# Minibinder variants against a DUF6950 domain-containing protein

The target is a DUF6950 domain-containing protein from Alphaproteobacteria.

Target sequence: MSLTAKEVRERGDRLRALAEELKGKPCEWGVDDCSMLPARWVSEITGKAFDWPDYSSKEEAVEQIEAWGGLINIWNHVAAKIGIKVRVGVPEIGDVGIIQTVQGPVGGIFLPGQVIMRRAEMGVRIHGVPSSTVRRVEGEVREIPLLLRVWQV

Starting binder sequence: NISVYGYFKFYELVLEYPDDITPEQIVSMLKKIGFNKEDMRLFFNFLEEKLGYSREELEAAIQ

Modelled complex:
Amino acid sequence: MSLTAKEVRERGDRLRALAEELKGKPCEWGVDDCSMLPARWVSEITGKAFDWPDYSSKEEAVEQIEAWGGLINIWNHVAAKIGIKVRVGVPEIGDVGIIQTVQGPVGGIFLPGQVIMRRAEMGVRIHGVPSSTVRRVEGEVREIPLLLRVWQV
Amino acid sequence: NISVYGYFKFYELVLEYPDDITPEQIVSMLKKIGFNKEDMRLFFNFLEEKLGYSREELEAAIQ
Repeated sequence: MSLTAKEVRERGDRLRALAEELKGKPCEWGVDDCSMLPARWVSEITGKAFDWPDYSSKEEAVEQIEAWGGLINIWNHVAAKIGIKVRVGVPEIGDVGIIQTVQGPVGGIFLPGQVIMRRAEMGVRIHGVPSSTVRRVEGEVREIPLLLRVWQV
Repeated sequence: NISVYGYFKFYELVLEYPDDITPEQIVSMLKKIGFNKEDMRLFFNFLEEKLGYSREELEAAIQ
């Protein structure tokens, strides 16, 4: 276990405070969206200035993702600049990462129990994230990854 | 969706009083805050590995 019980509690308190801060607040692209929220968290925990390419609208965010060849590539760039590594294994409290949703990949902050906290239209949403799911498509069973990448914070 | 307030309240309670909260109480609280069975089983991994809960007892409590 890489975090002490005290560190786990302190992270929990800070994440609860972050969720309360955002309660009732509409999502603002480029400020506190699905990518900027975990980026802010990483900066707060590591003390390092995050260097995320700027954007100020959903359309600009989509264009940026396309220009980089995917959301994971942007995250790899930012993570490398501040020295955080990909985690092999189960996410721990305060790790950040990318999950697959029906609307595509999104970022968030992990909580205990393989649960993610991610930005919603208002406030935050939390939900469990299986590593993959099984879907039946035309009678065939397919395994679809849901937990796409985790960075150790 | 899982209740944001409920999740943090539950998480803090379980960390503070792991010896006082039974598997049946765990499952009851998880259901109330919006965990489905799949999400509960993911959370059981945490309970078993970090807090020493019995996987067998947790699984039985779902039934």

All structures and binding effects described here are computed predictions, not laboratory measurements.

## 1. E16→D

Binder E16, in helix 1, has no stable contact with the target. Shortening it to aspartate leaves predicted affinity about the same as in the starting design. D16 forms a salt bridge with target R9, but this charge pair apparently adds little. The starting sequence remains the working design.

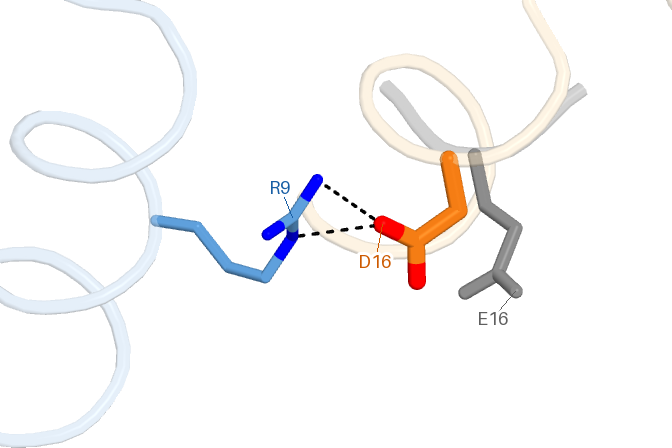
E16→D beside target R9, with the old side chain in gray, the new one in orange and the target in blue. Throughout, dashed lines are the polar contacts of just the one model drawn; a bond that most other predictions lack is treated as absent in the text.

## 2. I2→R

In the binder's N-terminal loop, I2 lies against target I126 and H127 and shares a backbone hydrogen bond with I126. Predicted affinity is essentially unchanged with arginine, and the mutation is not kept. R2 retains those neighbors without the hydrogen bond. Binder F35 gains target I126 and binder L42 gains target G128, while binder Y7 leaves target V115, so gains and losses may cancel.

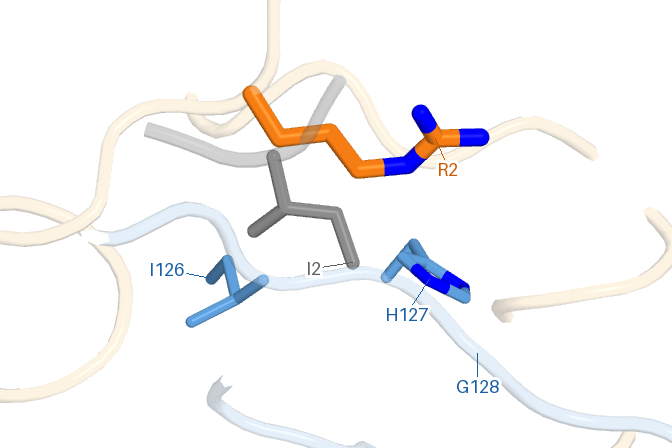
I2→R with target I126, H127 and G128.

## 3. L42→S

Binder L42, in helix 3, rests against target Q114 and P130. With serine here, predicted affinity is much lower, so leucine stays. S42 only grazes target G113 and Q114, and new contacts from helix 1 do not compensate. A small polar side chain probably cannot cover the surface that leucine buries.

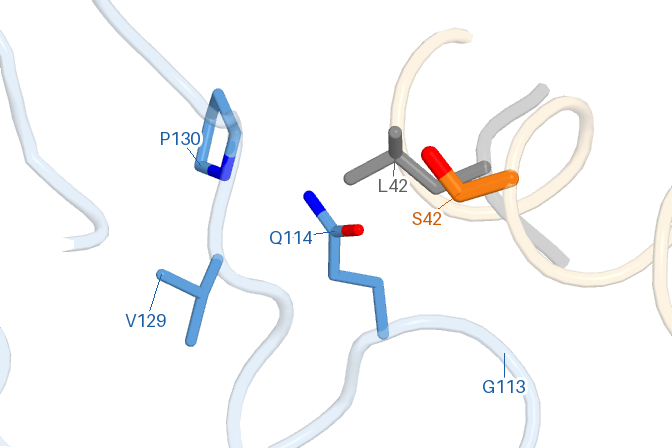
L42→S with target G113, Q114, V129 and P130.

## 4. Y7→E

Y7, in binder helix 1, contacts target L111 and V115 and hydrogen-bonds to the backbone of P112. The glutamate variant has far lower predicted affinity and is dropped. Its placement on the target is too uncertain for new contacts to be described. A likely cause is that glutamate brings a charge to a hydrophobic patch while removing both the ring and its hydrogen-bond donor.

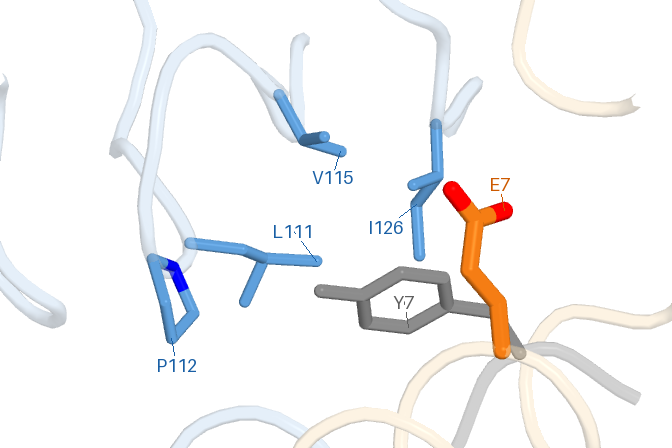
Y7→E with target L111, P112, V115 and I126.

## 5. F43→W

Binder F43, in helix 3, lies over target loop residues P112 and G113. Tryptophan makes little difference to predicted affinity, and the working design keeps phenylalanine. W43 covers the same residues and adds a hydrogen bond to the P112 backbone. The site seems to accept a larger ring without rewarding it.

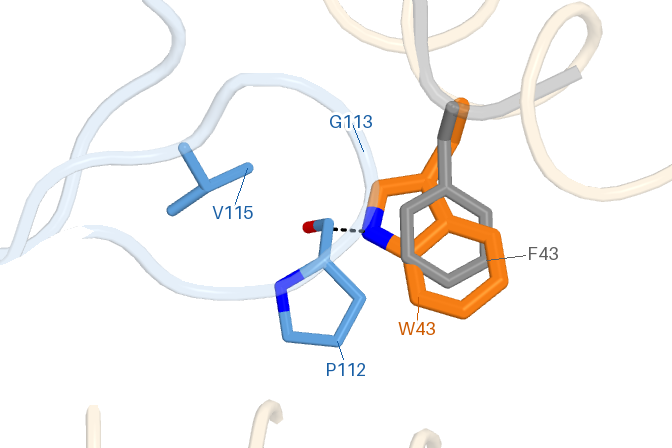
F43→W with target P112, G113 and V115.

## 6. D39→N

D39, in binder helix 3, makes only glancing contact with target G128. Predicted affinity is higher with asparagine, and this variant becomes the working design.

N39 sits against G128 and hydrogen-bonds to the backbone of target G113 and Q114. Elsewhere, binder I2, F8 and Y11 gain contacts with target V115, I126 and G12, respectively, while binder L42 loses target P130. Asparagine is about the size of aspartate, but its side chain is neutral and can donate hydrogen bonds, which plausibly suits this stretch of backbone better.

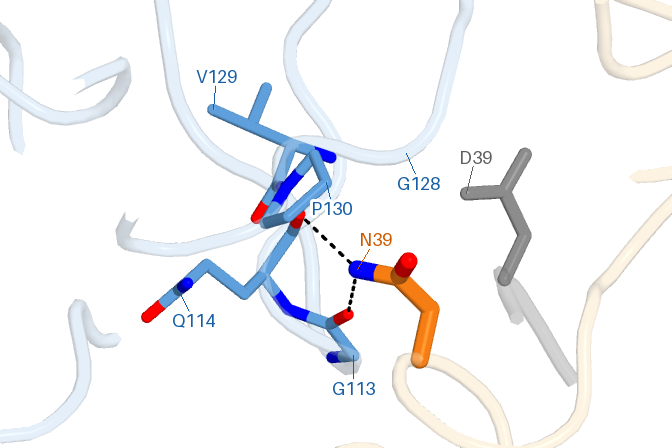
D39→N with target G113, Q114, G128, V129 and P130.

## 7. L58→M

Binder L58 sits in helix 4 and has no persistent contact with the target. Methionine gives lower predicted affinity than the working design and is not adopted. M58 does not engage the target either, so the contacts do not explain the result. An effect on the binder's own fold is possible.

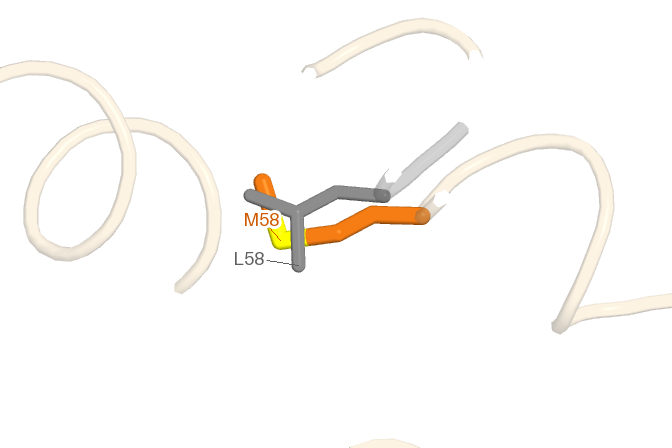
L58→M, with no target residue near enough to be drawn.

## 8. F46→M

In the working design, F46 of helix 3 touches target V8 and P112. Predicted affinity is much lower with methionine, so F46 is retained. M46 reaches only P112, and binder N39 loses its hydrogen bonds to the target backbone. A new salt bridge between binder K50 and target E92 does not offset the losses. The rigid ring may both fill this site and help seat helix 3 in a way that a flexible chain cannot.

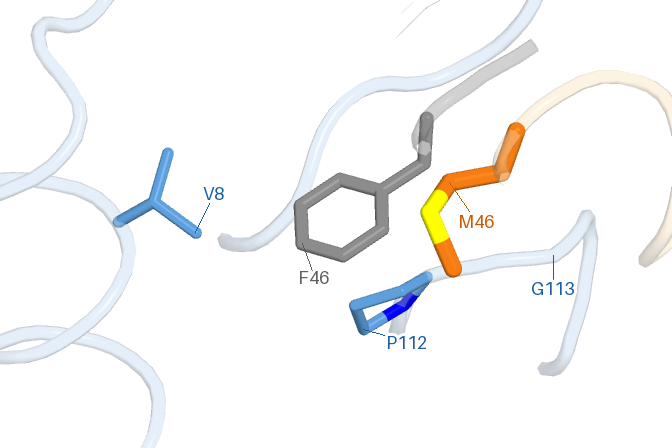
F46→M with target V8, P112 and G113.

## 9. N39→L

Binder N39 contacts target G128 and hydrogen-bonds to the backbone of G113 and Q114. Replacing it with leucine results in lower predicted affinity, and asparagine stays. L39 lies against target G128 and P130, but its side chain cannot form hydrogen bonds; binder K50 also loses contact with target V8. Taken with the aspartate result, this suggests that the position favors a side chain that is both neutral and polar.

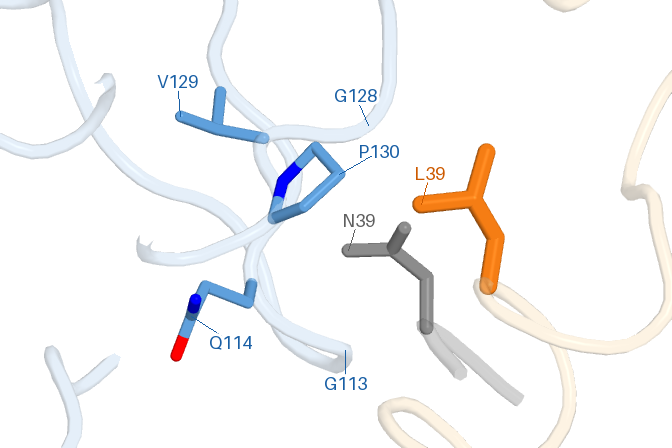
N39→L with target G113, Q114, G128, V129 and P130.

## 10. Y11→V

Y11, in binder helix 1, touches target G12, I93 and P112 and hydrogen-bonds to the backbone of V8. Predicted affinity holds about level with valine, and the working design is unchanged. V11 merely brushes P112, and binder N39 loses its hydrogen bond to target G113. Either the tyrosine contributes less than its contacts suggest, or gains elsewhere compensate, such as a salt bridge from binder K50 to target E92.

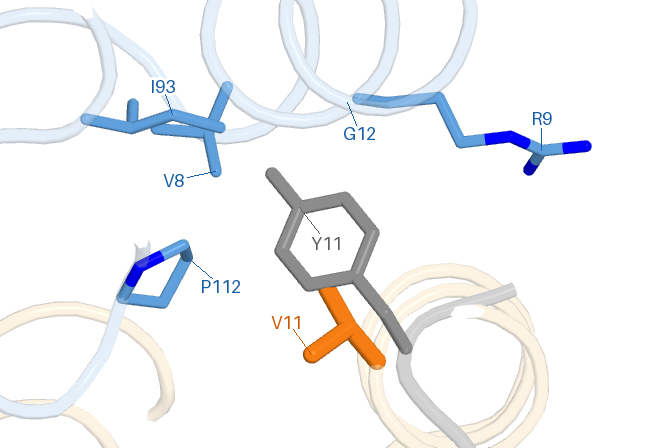
Y11→V with target V8, R9, G12, I93 and P112.

## 11. F8→A

Binder F8, in helix 1, nestles among target L15, R16, L111, M117 and I126. When it is cut back to alanine, predicted affinity is far lower, and the variant is discarded. A8 touches only R16. The ring probably anchors the binder in a largely hydrophobic pocket that a methyl group leaves unfilled.

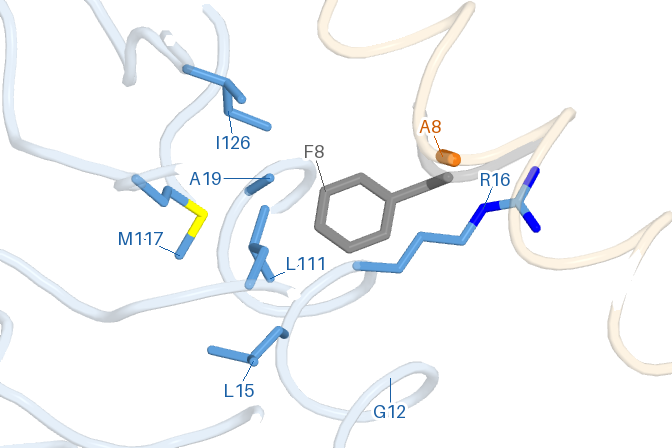
F8→A with target residues including L15, R16, L111, M117 and I126.

## 12. L15→A

The binder's L15, in helix 1, leans on target V8 and R9, and its backbone hydrogen-bonds to R9. The alanine variant has lower predicted affinity and is not carried forward. A15 has no lasting target contact, and binder Y11 loses its links to target V8 and G12. Leucine's bulk likely helps hold this part of helix 1 against the target helix.

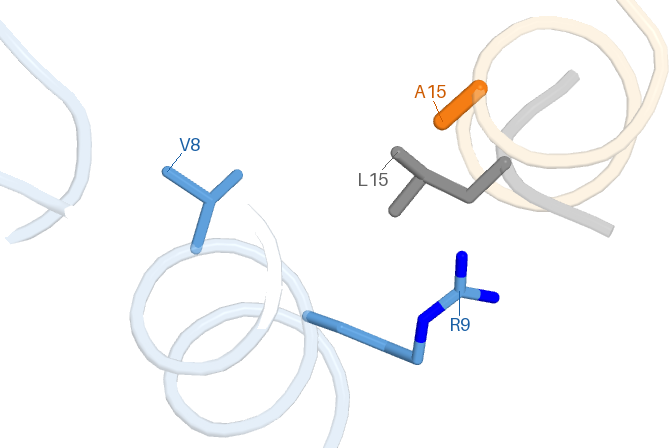
Binder L15→A with target V8 and R9.

## 13. V4→I

V4, early in binder helix 1, contacts V124 and I126 on a target strand. With the slightly larger isoleucine, predicted affinity is lower, so valine remains. I4 touches the same residues, but target I126 now meets binder Y7 instead of F8, and binder N39 loses its hydrogen bond to target Q114. The extra bulk may nudge neighboring side chains, though these shifts do not clearly explain the result.

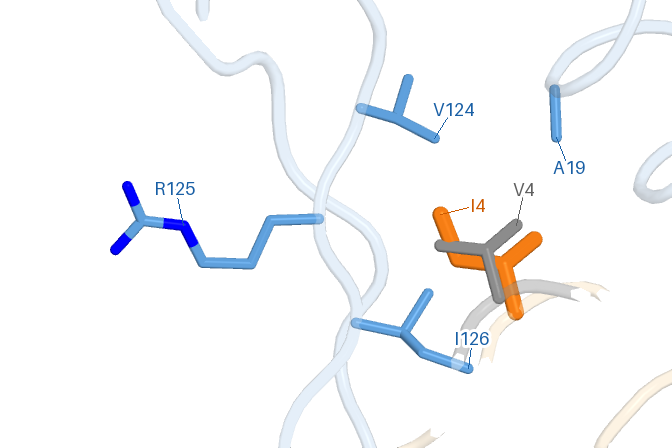
V4→I with target A19, V124, R125 and I126.

## 14. K9→D

Binder K9, in helix 1, makes no consistent contact with the target. Reversing its charge with aspartate gives higher predicted affinity, and K9→D joins D39→N in the working design.

D9 forms a salt bridge with target R16, which also pairs with binder E12. One helical turn away, binder Y5 gains contacts with target E20 and K23. The likely benefit is that a positive charge near the arginine gives way to a complementary one, although the Y5 contacts may contribute too.

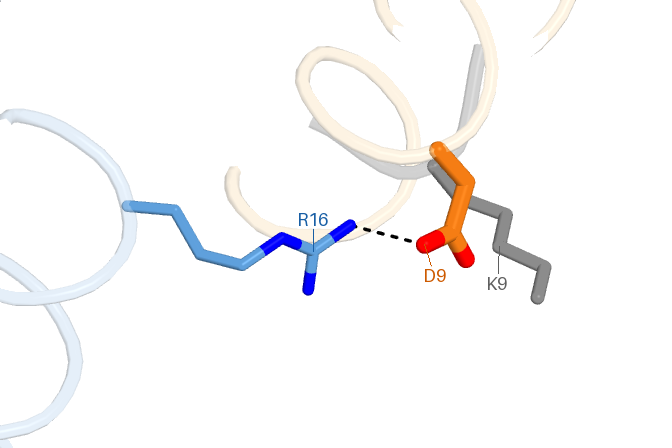
K9→D with target R16.

## 15. E16→D

In the current working design, E16 of helix 1 forms a salt bridge with target R9. Predicted affinity stays about the same with aspartate, and E16 is kept. D16 preserves the bridge, while R9 gains contact with binder E12 and loses its hydrogen bond to the backbone of binder L15. As in variant 1, the length of the acidic side chain seems to matter little.

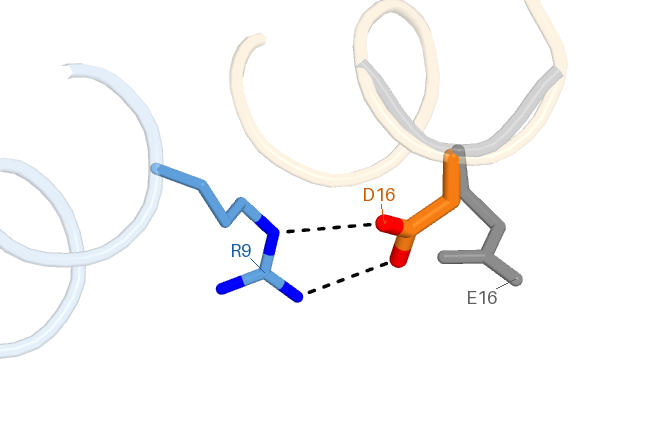
E16→D with target R9.

## 16. N1→S

N1, at the tip of the binder's N-terminal loop, hydrogen-bonds to target R125. Serine brings no appreciable change in predicted affinity and is not adopted. S1 loses that bond and only skims target I126 and H127. A hydrogen bond at a chain end is probably worth little, since such sites tend to be mobile and exposed to water.

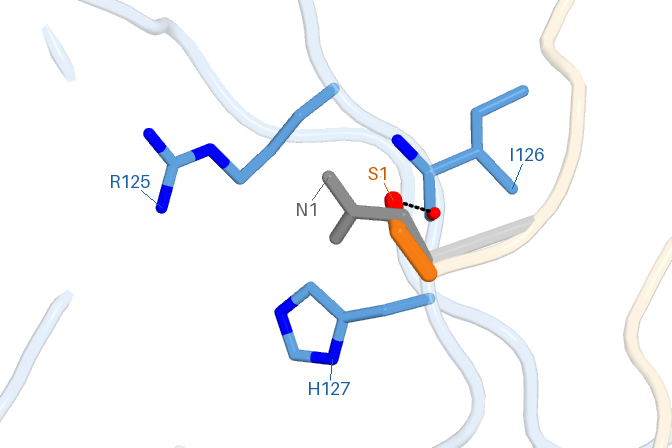
N1→S with target R125, I126 and H127.

## 17. V4→I

With D9 in the working design, binder V4 touches only target I126. Isoleucine leaves predicted affinity roughly level, and valine is retained. I4 reaches V124 as well, and I126 again trades binder F8 for Y7. This time binder N39 keeps its hydrogen bonds, and new ones link binder Y5 to target E20 and binder E38 to the backbone of target S131. The cost of extra bulk appears to depend on the surrounding sequence, with no benefit in either setting.

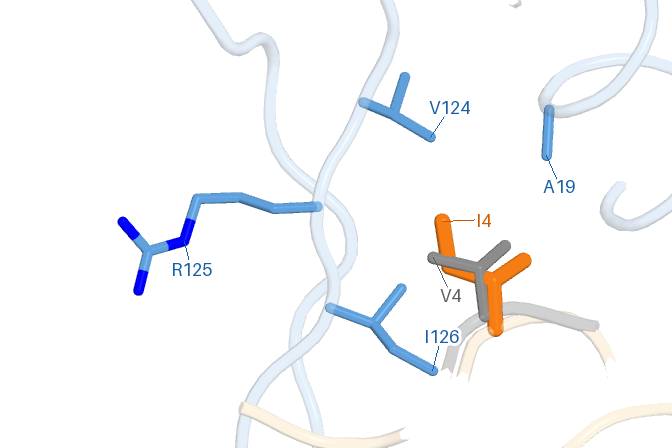
V4→I with target A19, V124, R125 and I126.

## 18. Y11→L

Binder Y11 hydrogen-bonds to the backbone of target V8 and contacts G12, I93 and P112. Predicted affinity is about unchanged with leucine, so tyrosine stays. L11 touches only P112, and binder N39 loses its hydrogen bonds and its contact with target G128. The contacts do not explain why these losses cost so little. Together with the valine variant, the result suggests that position 11 is tolerant, and it cautions against crediting N39's advantage to hydrogen bonds alone.

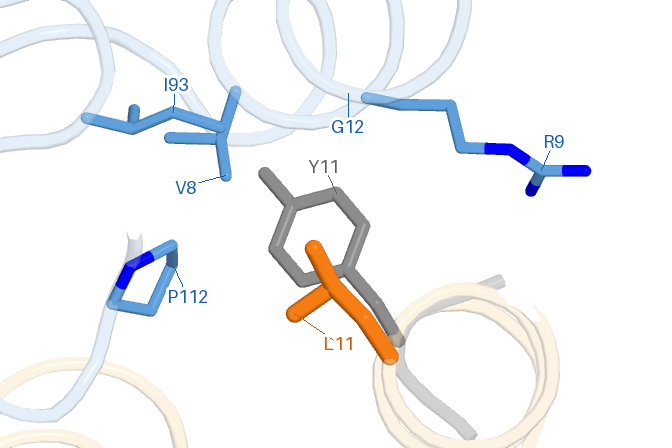
Y11→L with target V8, R9, G12, I93 and P112.

## Final design

The best design overall is variant 14, which carries D39→N and K9→D and has higher predicted affinity than the starting binder. Its interface is modelled with confidence.

Final binder sequence: NISVYGYFDFYELVLEYPDDITPEQIVSMLKKIGFNKENMRLFFNFLEEKLGYSREELEAAIQ

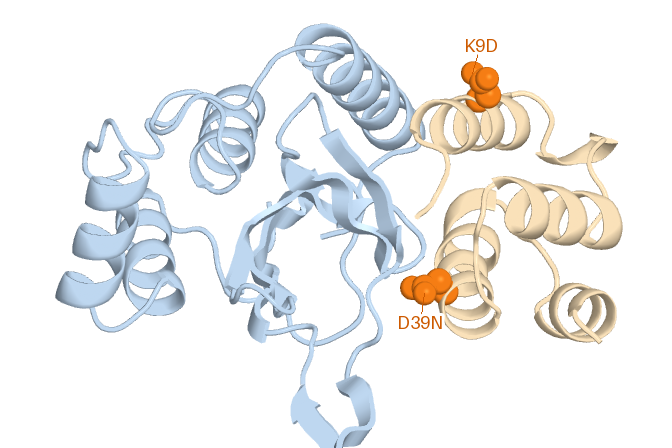
The whole final complex, with the target in pale blue, the binder in pale orange and the side chains from K9→D and D39→N as orange spheres.

## What this target wants from a binder

The predictions favor large hydrophobic side chains on binder helices 1 and 3. In helix 1, F8 fills the pocket lined by target L15, L111, M117 and I126, while Y7 covers target L111 and V115 and bonds to the P112 backbone. Binder L15 adds support against target V8 and R9. In helix 3, L42 and the aromatic F46 lie along the target's P112–Q114 segment.

Around this core, the predictions favor a neutral amide at binder position 39, facing the backbone of target G113 and Q114, and an acidic residue at binder position 9, facing target R16. Other binder positions are more permissive: predicted affinity changes little with serine at 1, arginine at 2, valine or leucine at 11, aspartate at 16 or tryptophan at 43.

The changes most worth avoiding are shrinking binder F8 or L42, putting an acid in place of Y7 and replacing the F46 ring with methionine, since these give much lower predicted affinity. The predictions also disfavor alanine at 15, leucine at 39 and methionine at 58, even though 58 lies outside the interface. Isoleucine at 4 is neutral at best.